Mutating a minibinder against a YdhG-like protein

The starting design was an 86-residue helical minibinder against a YdhG-like domain-containing protein from Maritalea myrionectae. Every structure and binding outcome here was computed, and nothing was measured.

Target: MTPEIGNEITNKVNELILALCPDAGFTSKYGGTLIETVAGDPKSAIGGLFCYENHASFEFSNGATFDDPNHHLEGKGKYRRHLKLVTAKDIDEKQLEFYLRQALC

Starting binder: MLSDKDFNALIAKAKKGDSDAVLDLFFWHANNQTMLTDEFIAGSRRLLAMMKKYLGKFKDPEIRRRVEAGIADVSQFLKEYDAANN

Predicted complex (target, then binder):
Amino acid sequence: MTPEIGNEITNKVNELILALCPDAGFTSKYGGTLIETVAGDPKSAIGGLFCYENHASFEFSNGATFDDPNHHLEGKGKYRRHLKLVTAKDIDEKQLEFYLRQALC
Amino acid sequence: MLSDKDFNALIAKAKKGDSDAVLDLFFWHANNQTMLTDEFIAGSRRLLAMMKKYLGKFKDPEIRRRVEAGIADVSQFLKEYDAANN
């Protein structure tokens, strides 16, 4: 994943989150970016964006509880699920907003 | 949040280089760091010690850098906790 693609994914993900949750915060931790529903409040973290060589992973710390009718969520853990984002088109194609609305409620 | 059994299982997986287990432990640490119980602090110390000791099990350079960032973040958290509780 080129830096340009990674930046585009990050920018669009952050824009979408702020549109849904104007109070959201973005904190660099653990080698990624934590998504806090209340900026500066670590206990409000619902997940994070982690960028790798060939993709970004949007992690939902409690994604196992989500409705997933189109089976976009990946992961086998007890609680955590993720969306694999290879290009910014995946934000729409994998319905990131649909899952964000479940995490933010 | 995590039972002792579930926490210990994640630590055991992380010791073998399981990066998903480490990520689960990171979210555990993030979500609980405003509840400064003895159990959470002890778990944080165990997480830090495990990451330091078993860093070599993470072969992918990107994963290794993420674990190193986790070491720095958890270490700083504990440093601040220890300073506040003098």

The binder sat mainly on its helices 2 and 4. From helix 2, Leu23 and Phe27 lay against the target's strands around Phe50 and Glu59, while Asp20 and Asp24 formed salt bridges with target Arg80. Binder Phe26, His29, Ala30, Ala69 and Asp73 surrounded the target's loop residue Tyr30.

1. Grafting K13A+Q33E onto the starting design improved its predicted grip. Binder loop residue 33 stayed against target Pro42, and its hydrogen bond to target Lys29 became a salt bridge. That charge pairing is the likelier cause, since position 13 in helix 1 had no lasting contact either way. Both mutations were kept.

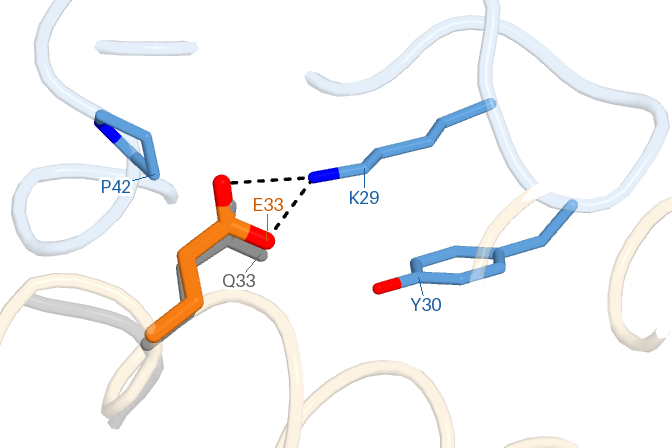
Q33E near target Lys29, Tyr30 and Pro42, with the old side chain gray, the new one orange and target residues blue. Each close-up shows one of several predicted models, with close polar atoms joined by dashes; some don't hold up in repeat predictions, and the text doesn't count them.

2. With F27M+T34Y, the binder was predicted to rank far below the best design so far. Binder Phe27 had spanned target Leu34, Gly47, Phe50, Glu59 and Arg80, whereas methionine reached only Leu34 and Phe50, probably a poor substitute for a broad ring. Binder loop residue 34 also moved from target Pro42 to Lys43.

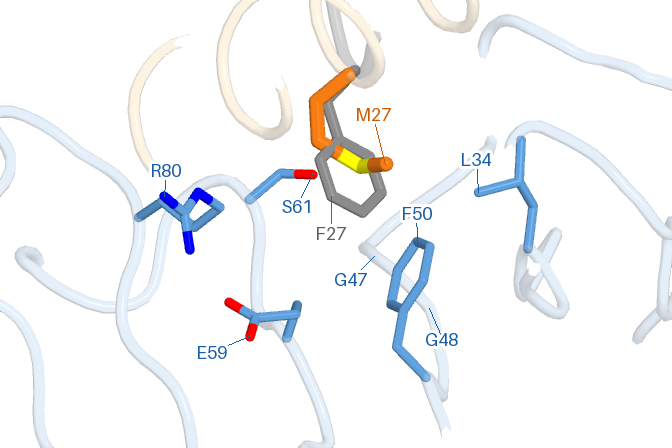
F27M with target Leu34, Gly47, Phe50, Glu59 and Arg80.

3. D20Y+E62A produced weaker predicted binding. The binder's new tyrosine lay against target Arg80 and His82 but could not replace the salt bridge to Arg80. In helix 4, Ala62 gave up a hydrogen bond to the backbone of target Glu53. Either loss could have been responsible.

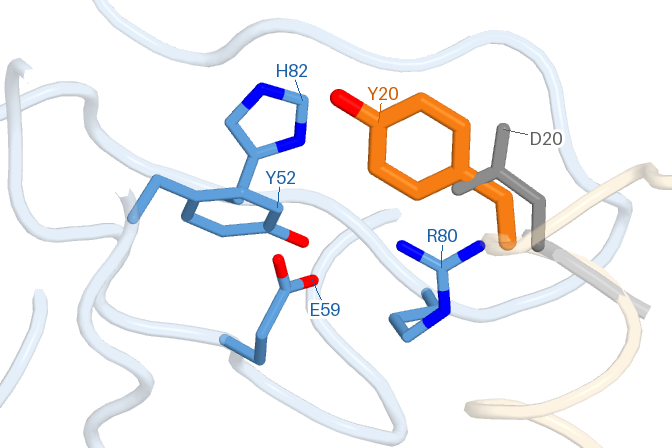
D20Y with target Tyr52, Glu59, Arg80 and His82.

4. With A30E+D73Q, the modelled binder gripped worse. Binder Glu30 gained a salt bridge to target Lys29 but came near target Glu36, a like charge. Both mutated positions lost their hydrogen bonds to target Tyr30, which may have outweighed the new pairing.

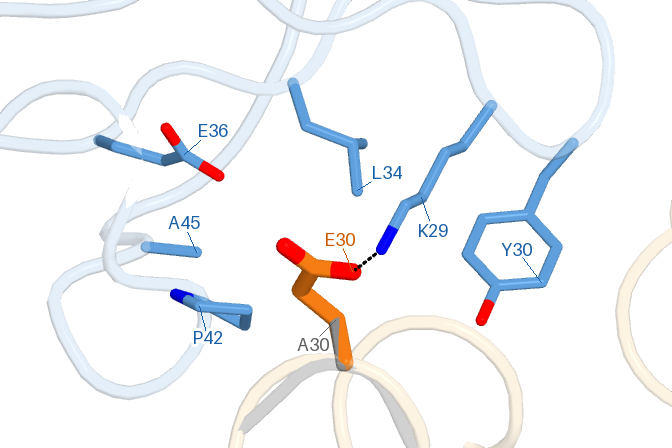
A30E with target Lys29, Tyr30, Leu34 and Glu36.

5. With H29Y+R66W, predicted binding suffered badly. Binder Tyr29 made fuller contact with target Tyr30, and Trp66 in helix 4 covered target Gly31, Phe50 and Tyr52. However, the arginine's hydrogen bond to Tyr52 disappeared, and binder Glu62 left target Glu53. The added bulk apparently did not compensate.

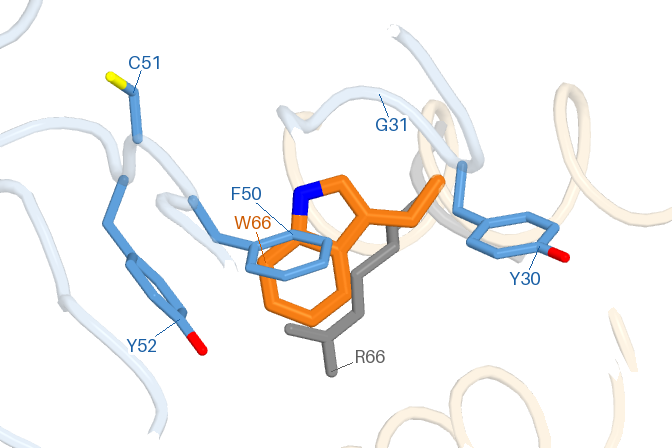
R66W with target Gly31, Phe50 and Tyr52.

6. F27S+E33W+G70M greatly destabilized the modelled complex. Binder Ser27 traded the ring's broad packing for a hydrogen bond to target Ser61, and Trp33 lost the salt bridge to target Lys29. Both were plausible costs, despite binder Met70 now resting on target Tyr30.

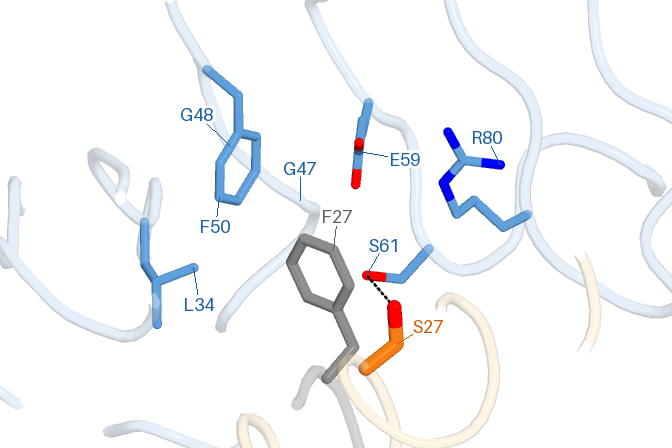
F27S with target Leu34, Phe50, Glu59 and Ser61.

7. Grafting F26M+F27V onto the best design so far loosened its predicted grip. Binder Met26 stayed on target Tyr30 and added a backbone hydrogen bond, but Val27 only grazed target Ser61 and Arg80. Valine was probably too short to cover the strand surface.

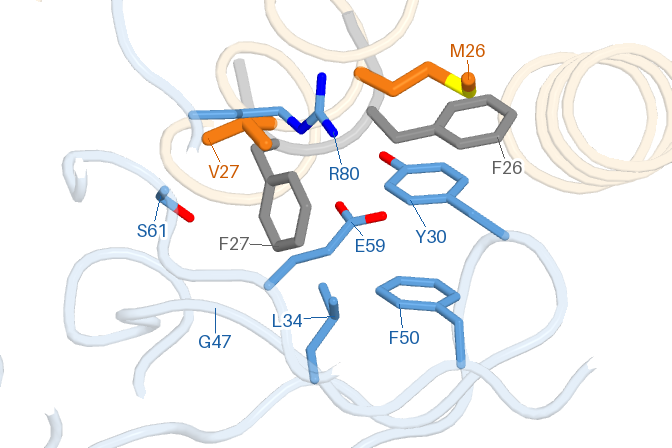
F27V and F26M with target Tyr30, Phe50, Ser61 and Arg80.

8. With H29W+A30I+D73I, the binder was expected to rank far lower. It had no reliable placement, so its contacts could not explain the result. All three original side chains had bordered target Tyr30, making crowding there one possibility.

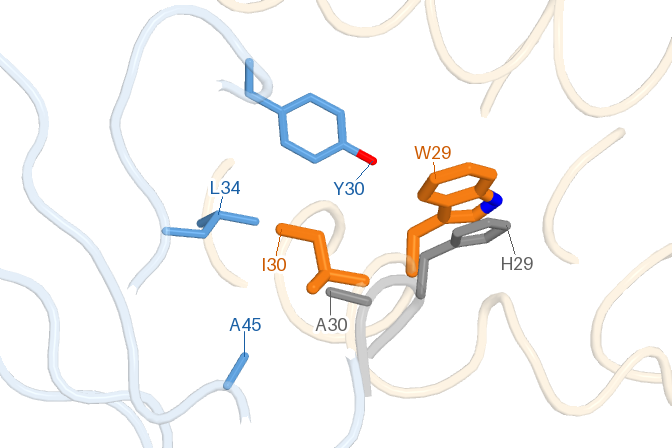
A30I and H29W with target Tyr30, Leu34 and Ala45.

9. D6P+L23M+D73S gave weaker binding in the model. Binder Pro6 lost helix 1's salt bridge to target Lys78, and proline can also disturb a helix. Binder Met23 lost touch with target Glu59, while Ser73 kept the hydrogen bond to target Tyr30 but left Lys29. Their separate costs remained unclear.

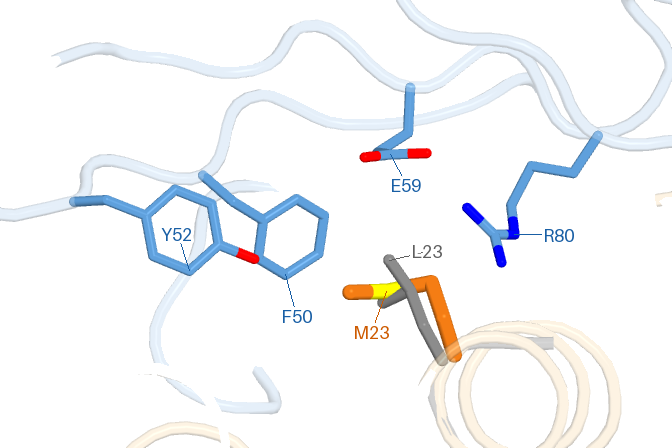
L23M with target Phe50, Glu59 and Arg80.

10. With D6M+I63D, the binder was predicted to grip worse. Binder Met6 replaced the salt bridge to target Lys78 with packing against Lys78 and Tyr79, perhaps a poor exchange beside a positive charge. Binder position 63 had no stable target contact before or after, though an effect on its own helix was possible.

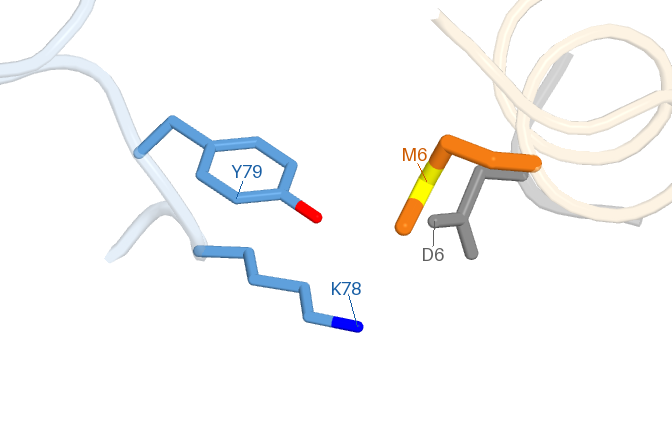
D6M with target Lys78 and Tyr79.

11. With D20E+E62D, predicted binding improved. Binder Glu20 still paired with target Arg80, and Asp62 still met target Tyr52 and Glu53. The charges were unchanged and only side-chain lengths differed, so the contacts did not explain the gain. Both mutations were carried forward.

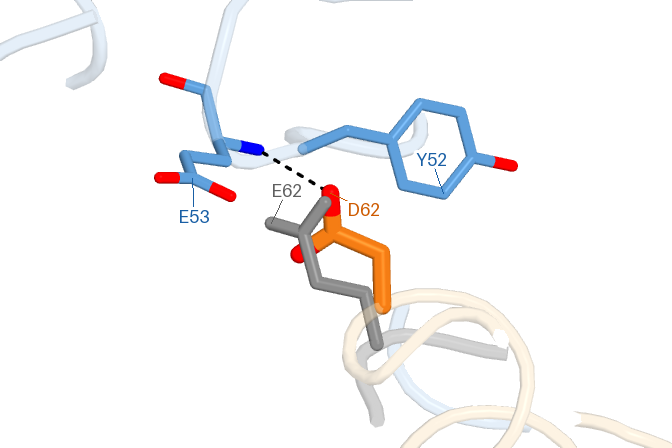
E62D with target Tyr52 and Glu53.

12. L23I+F26Q+D62W strongly destabilized the predicted complex. Binder Ile23 touched only target Arg80, and Trp62 added packing on target Cys51 but lost the hydrogen bond to Glu53. Binder Gln26 preserved the phenylalanine's contacts with target Tyr30, making the other two mutations likelier suspects.

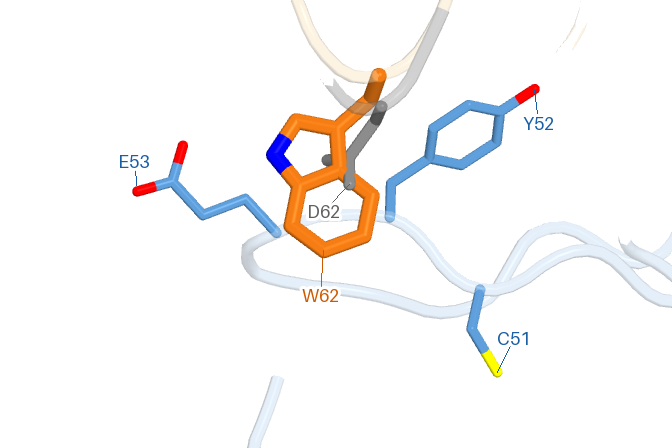
D62W with target Cys51, Tyr52 and Glu53.

13. Grafting F26M+D62E onto the best design so far left its predicted grip about the same, and neither was kept. Binder Met26 held target Tyr30 as before, suggesting that a ring was unnecessary there. Binder Glu62 retained only target Tyr52, losing both the hydrogen bond to Glu53 and the nearness to its like charge.

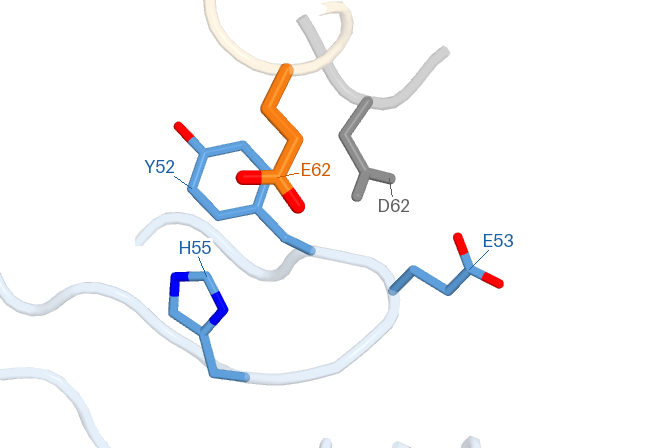
D62E with target Tyr52, Glu53 and His55.

14. With L23Q+D62Y+D73V, the modelled binder ranked far below the best design so far. Binder Gln23 put a polar group against target Phe50 and lost Glu59. Binder Tyr62 and Val73 kept their packing but lost hydrogen bonds to the backbones of target Glu53 and Tyr30, respectively. All three may have contributed.

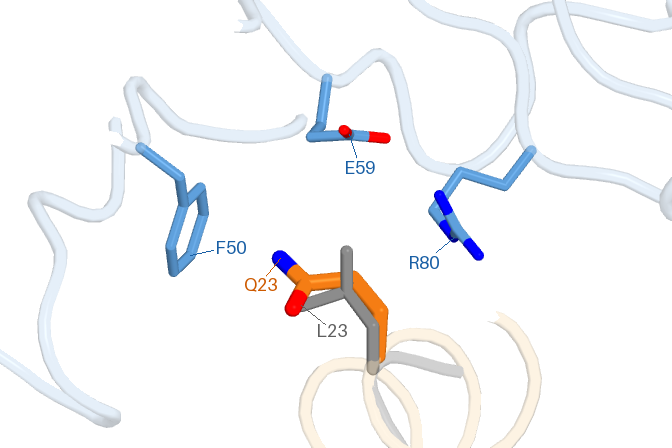
L23Q with target Phe50, Glu59 and Arg80.

15. D24Y+F26W produced much weaker predicted binding, and the binder shifted position. Binder residue 24 left its salt bridge with target Arg80 for the region around Lys29 and Leu34, while residue 26 moved from target Tyr30 to Arg80. The larger rings probably did not fit the original arrangement.

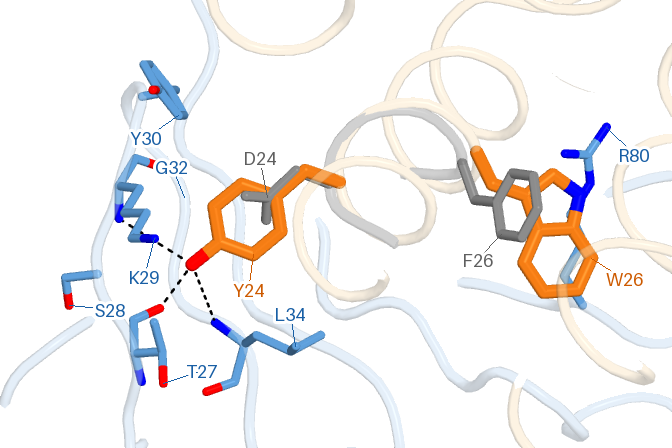
D24Y and F26W with target Lys29, Tyr30, Leu34 and Arg80, the old binder laid onto the new pose.

16. With E33I+A69I, the binder was expected to grip worse. Binder Ile33 stayed on target Pro42 but lost the salt bridge to Lys29, consistent with an acid being useful here. In helix 4, Ile69 reached target Gly31 as well as Tyr30, and its bulk may have disturbed binder Phe26, which lost its hydrogen bond.

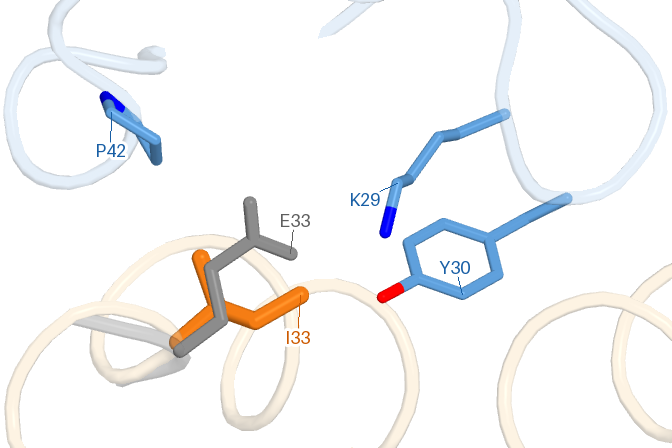
E33I with target Lys29, Tyr30 and Pro42.

17. With E20D+T34S, predicted binding was essentially unaffected, and neither was adopted. Binder Asp20 kept the salt bridge to target Arg80 and gained hydrogen bonds to the backbones of Lys76 and Gly77. Binder Ser34 left target Pro42 and only brushed Lys43. Either acid seemed workable at position 20.

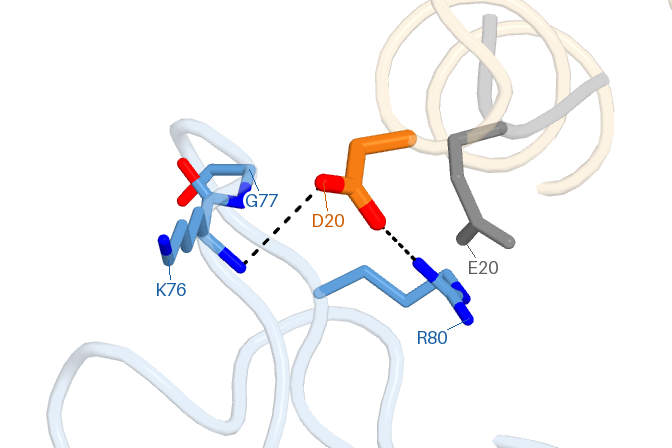
E20D with target Lys76, Gly77 and Arg80.

18. F26Q+N31Q+K59P stabilized the modelled complex, and all three were kept. In helix 2, the longer Gln31 retained a hydrogen bond to the backbone of target Ala45 and added one to Ser61, a plausible but unisolated benefit. Binder Gln26 still held target Tyr30, and loop position 59 remained without steady contact. Binder Leu23 lost target Phe50 and Glu59, so that packing seemed dispensable.

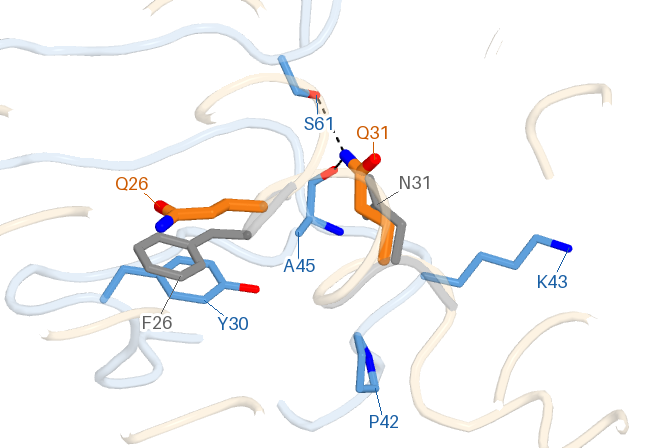
N31Q and F26Q with target Tyr30, Ala45 and Ser61.

19. Grafting L23F+R66D onto the best design so far greatly loosened its predicted grip. Binder Phe23 regained target Phe50 and Glu59. Binder Asp66 still hydrogen-bonded to target Tyr52 but lost the arginine's packing on Tyr30 and Phe50 and its salt bridge to Glu59. The charge reversal was the likelier cost.

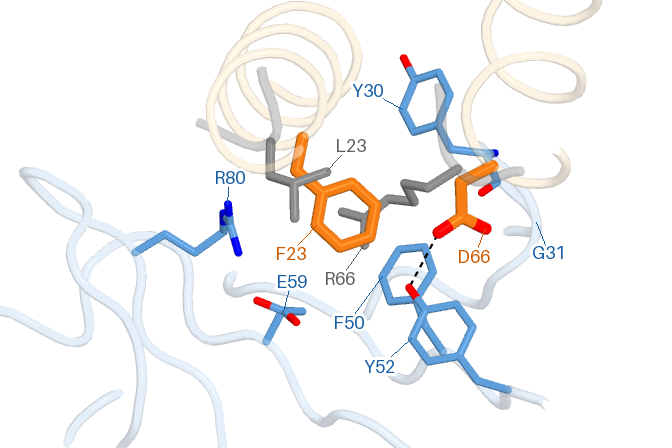
R66D and L23F with target Tyr30, Phe50, Tyr52 and Glu59.

Mutant 18 was the best overall, carrying K13A+D20E+F26Q+N31Q+Q33E+K59P+E62D. It was predicted to bind far better than the start, with a confidently modelled interface.

Final binder: MLSDKDFNALIAAAKKGDSEAVLDLQFWHAQNETMLTDEFIAGSRRLLAMMKKYLGKFPDPDIRRRVEAGIADVSQFLKEYDAANN

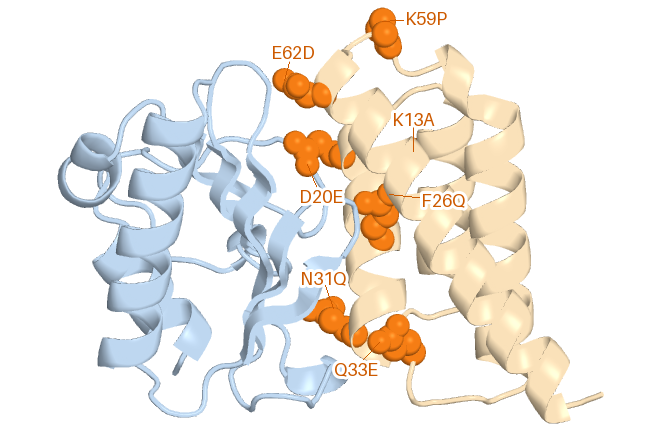
The final complex, target pale blue and binder pale orange, with side chains that differ from the start as orange spheres.

For this target, the predictions favor a binder with Phe27 across the strand surface at target Leu34, Gly47 and Glu59, and Arg66 reaching target Phe50, Tyr52 and Glu59. They favor acids at binder positions 6 and 33, facing target Lys78 and Lys29, and at 20 and 24, beside the target's Arg80 loop. Around target Tyr30, they favor small residues at binder positions 30 and 69 and a hydrogen-bonding Asp73, while position 26 tolerates Phe, Met or Gln. The best combination also has binder Leu23 against target Arg80, Gln31 reaching target Ser61, and Asp62 bonding to the backbone of target Glu53.

The predictions argue against removing the ring at binder position 27, replacing Arg66, or trading salt bridges and hydrogen bonds for hydrophobic bulk. Since every mutant combined mutations, these single-position preferences remain inferences.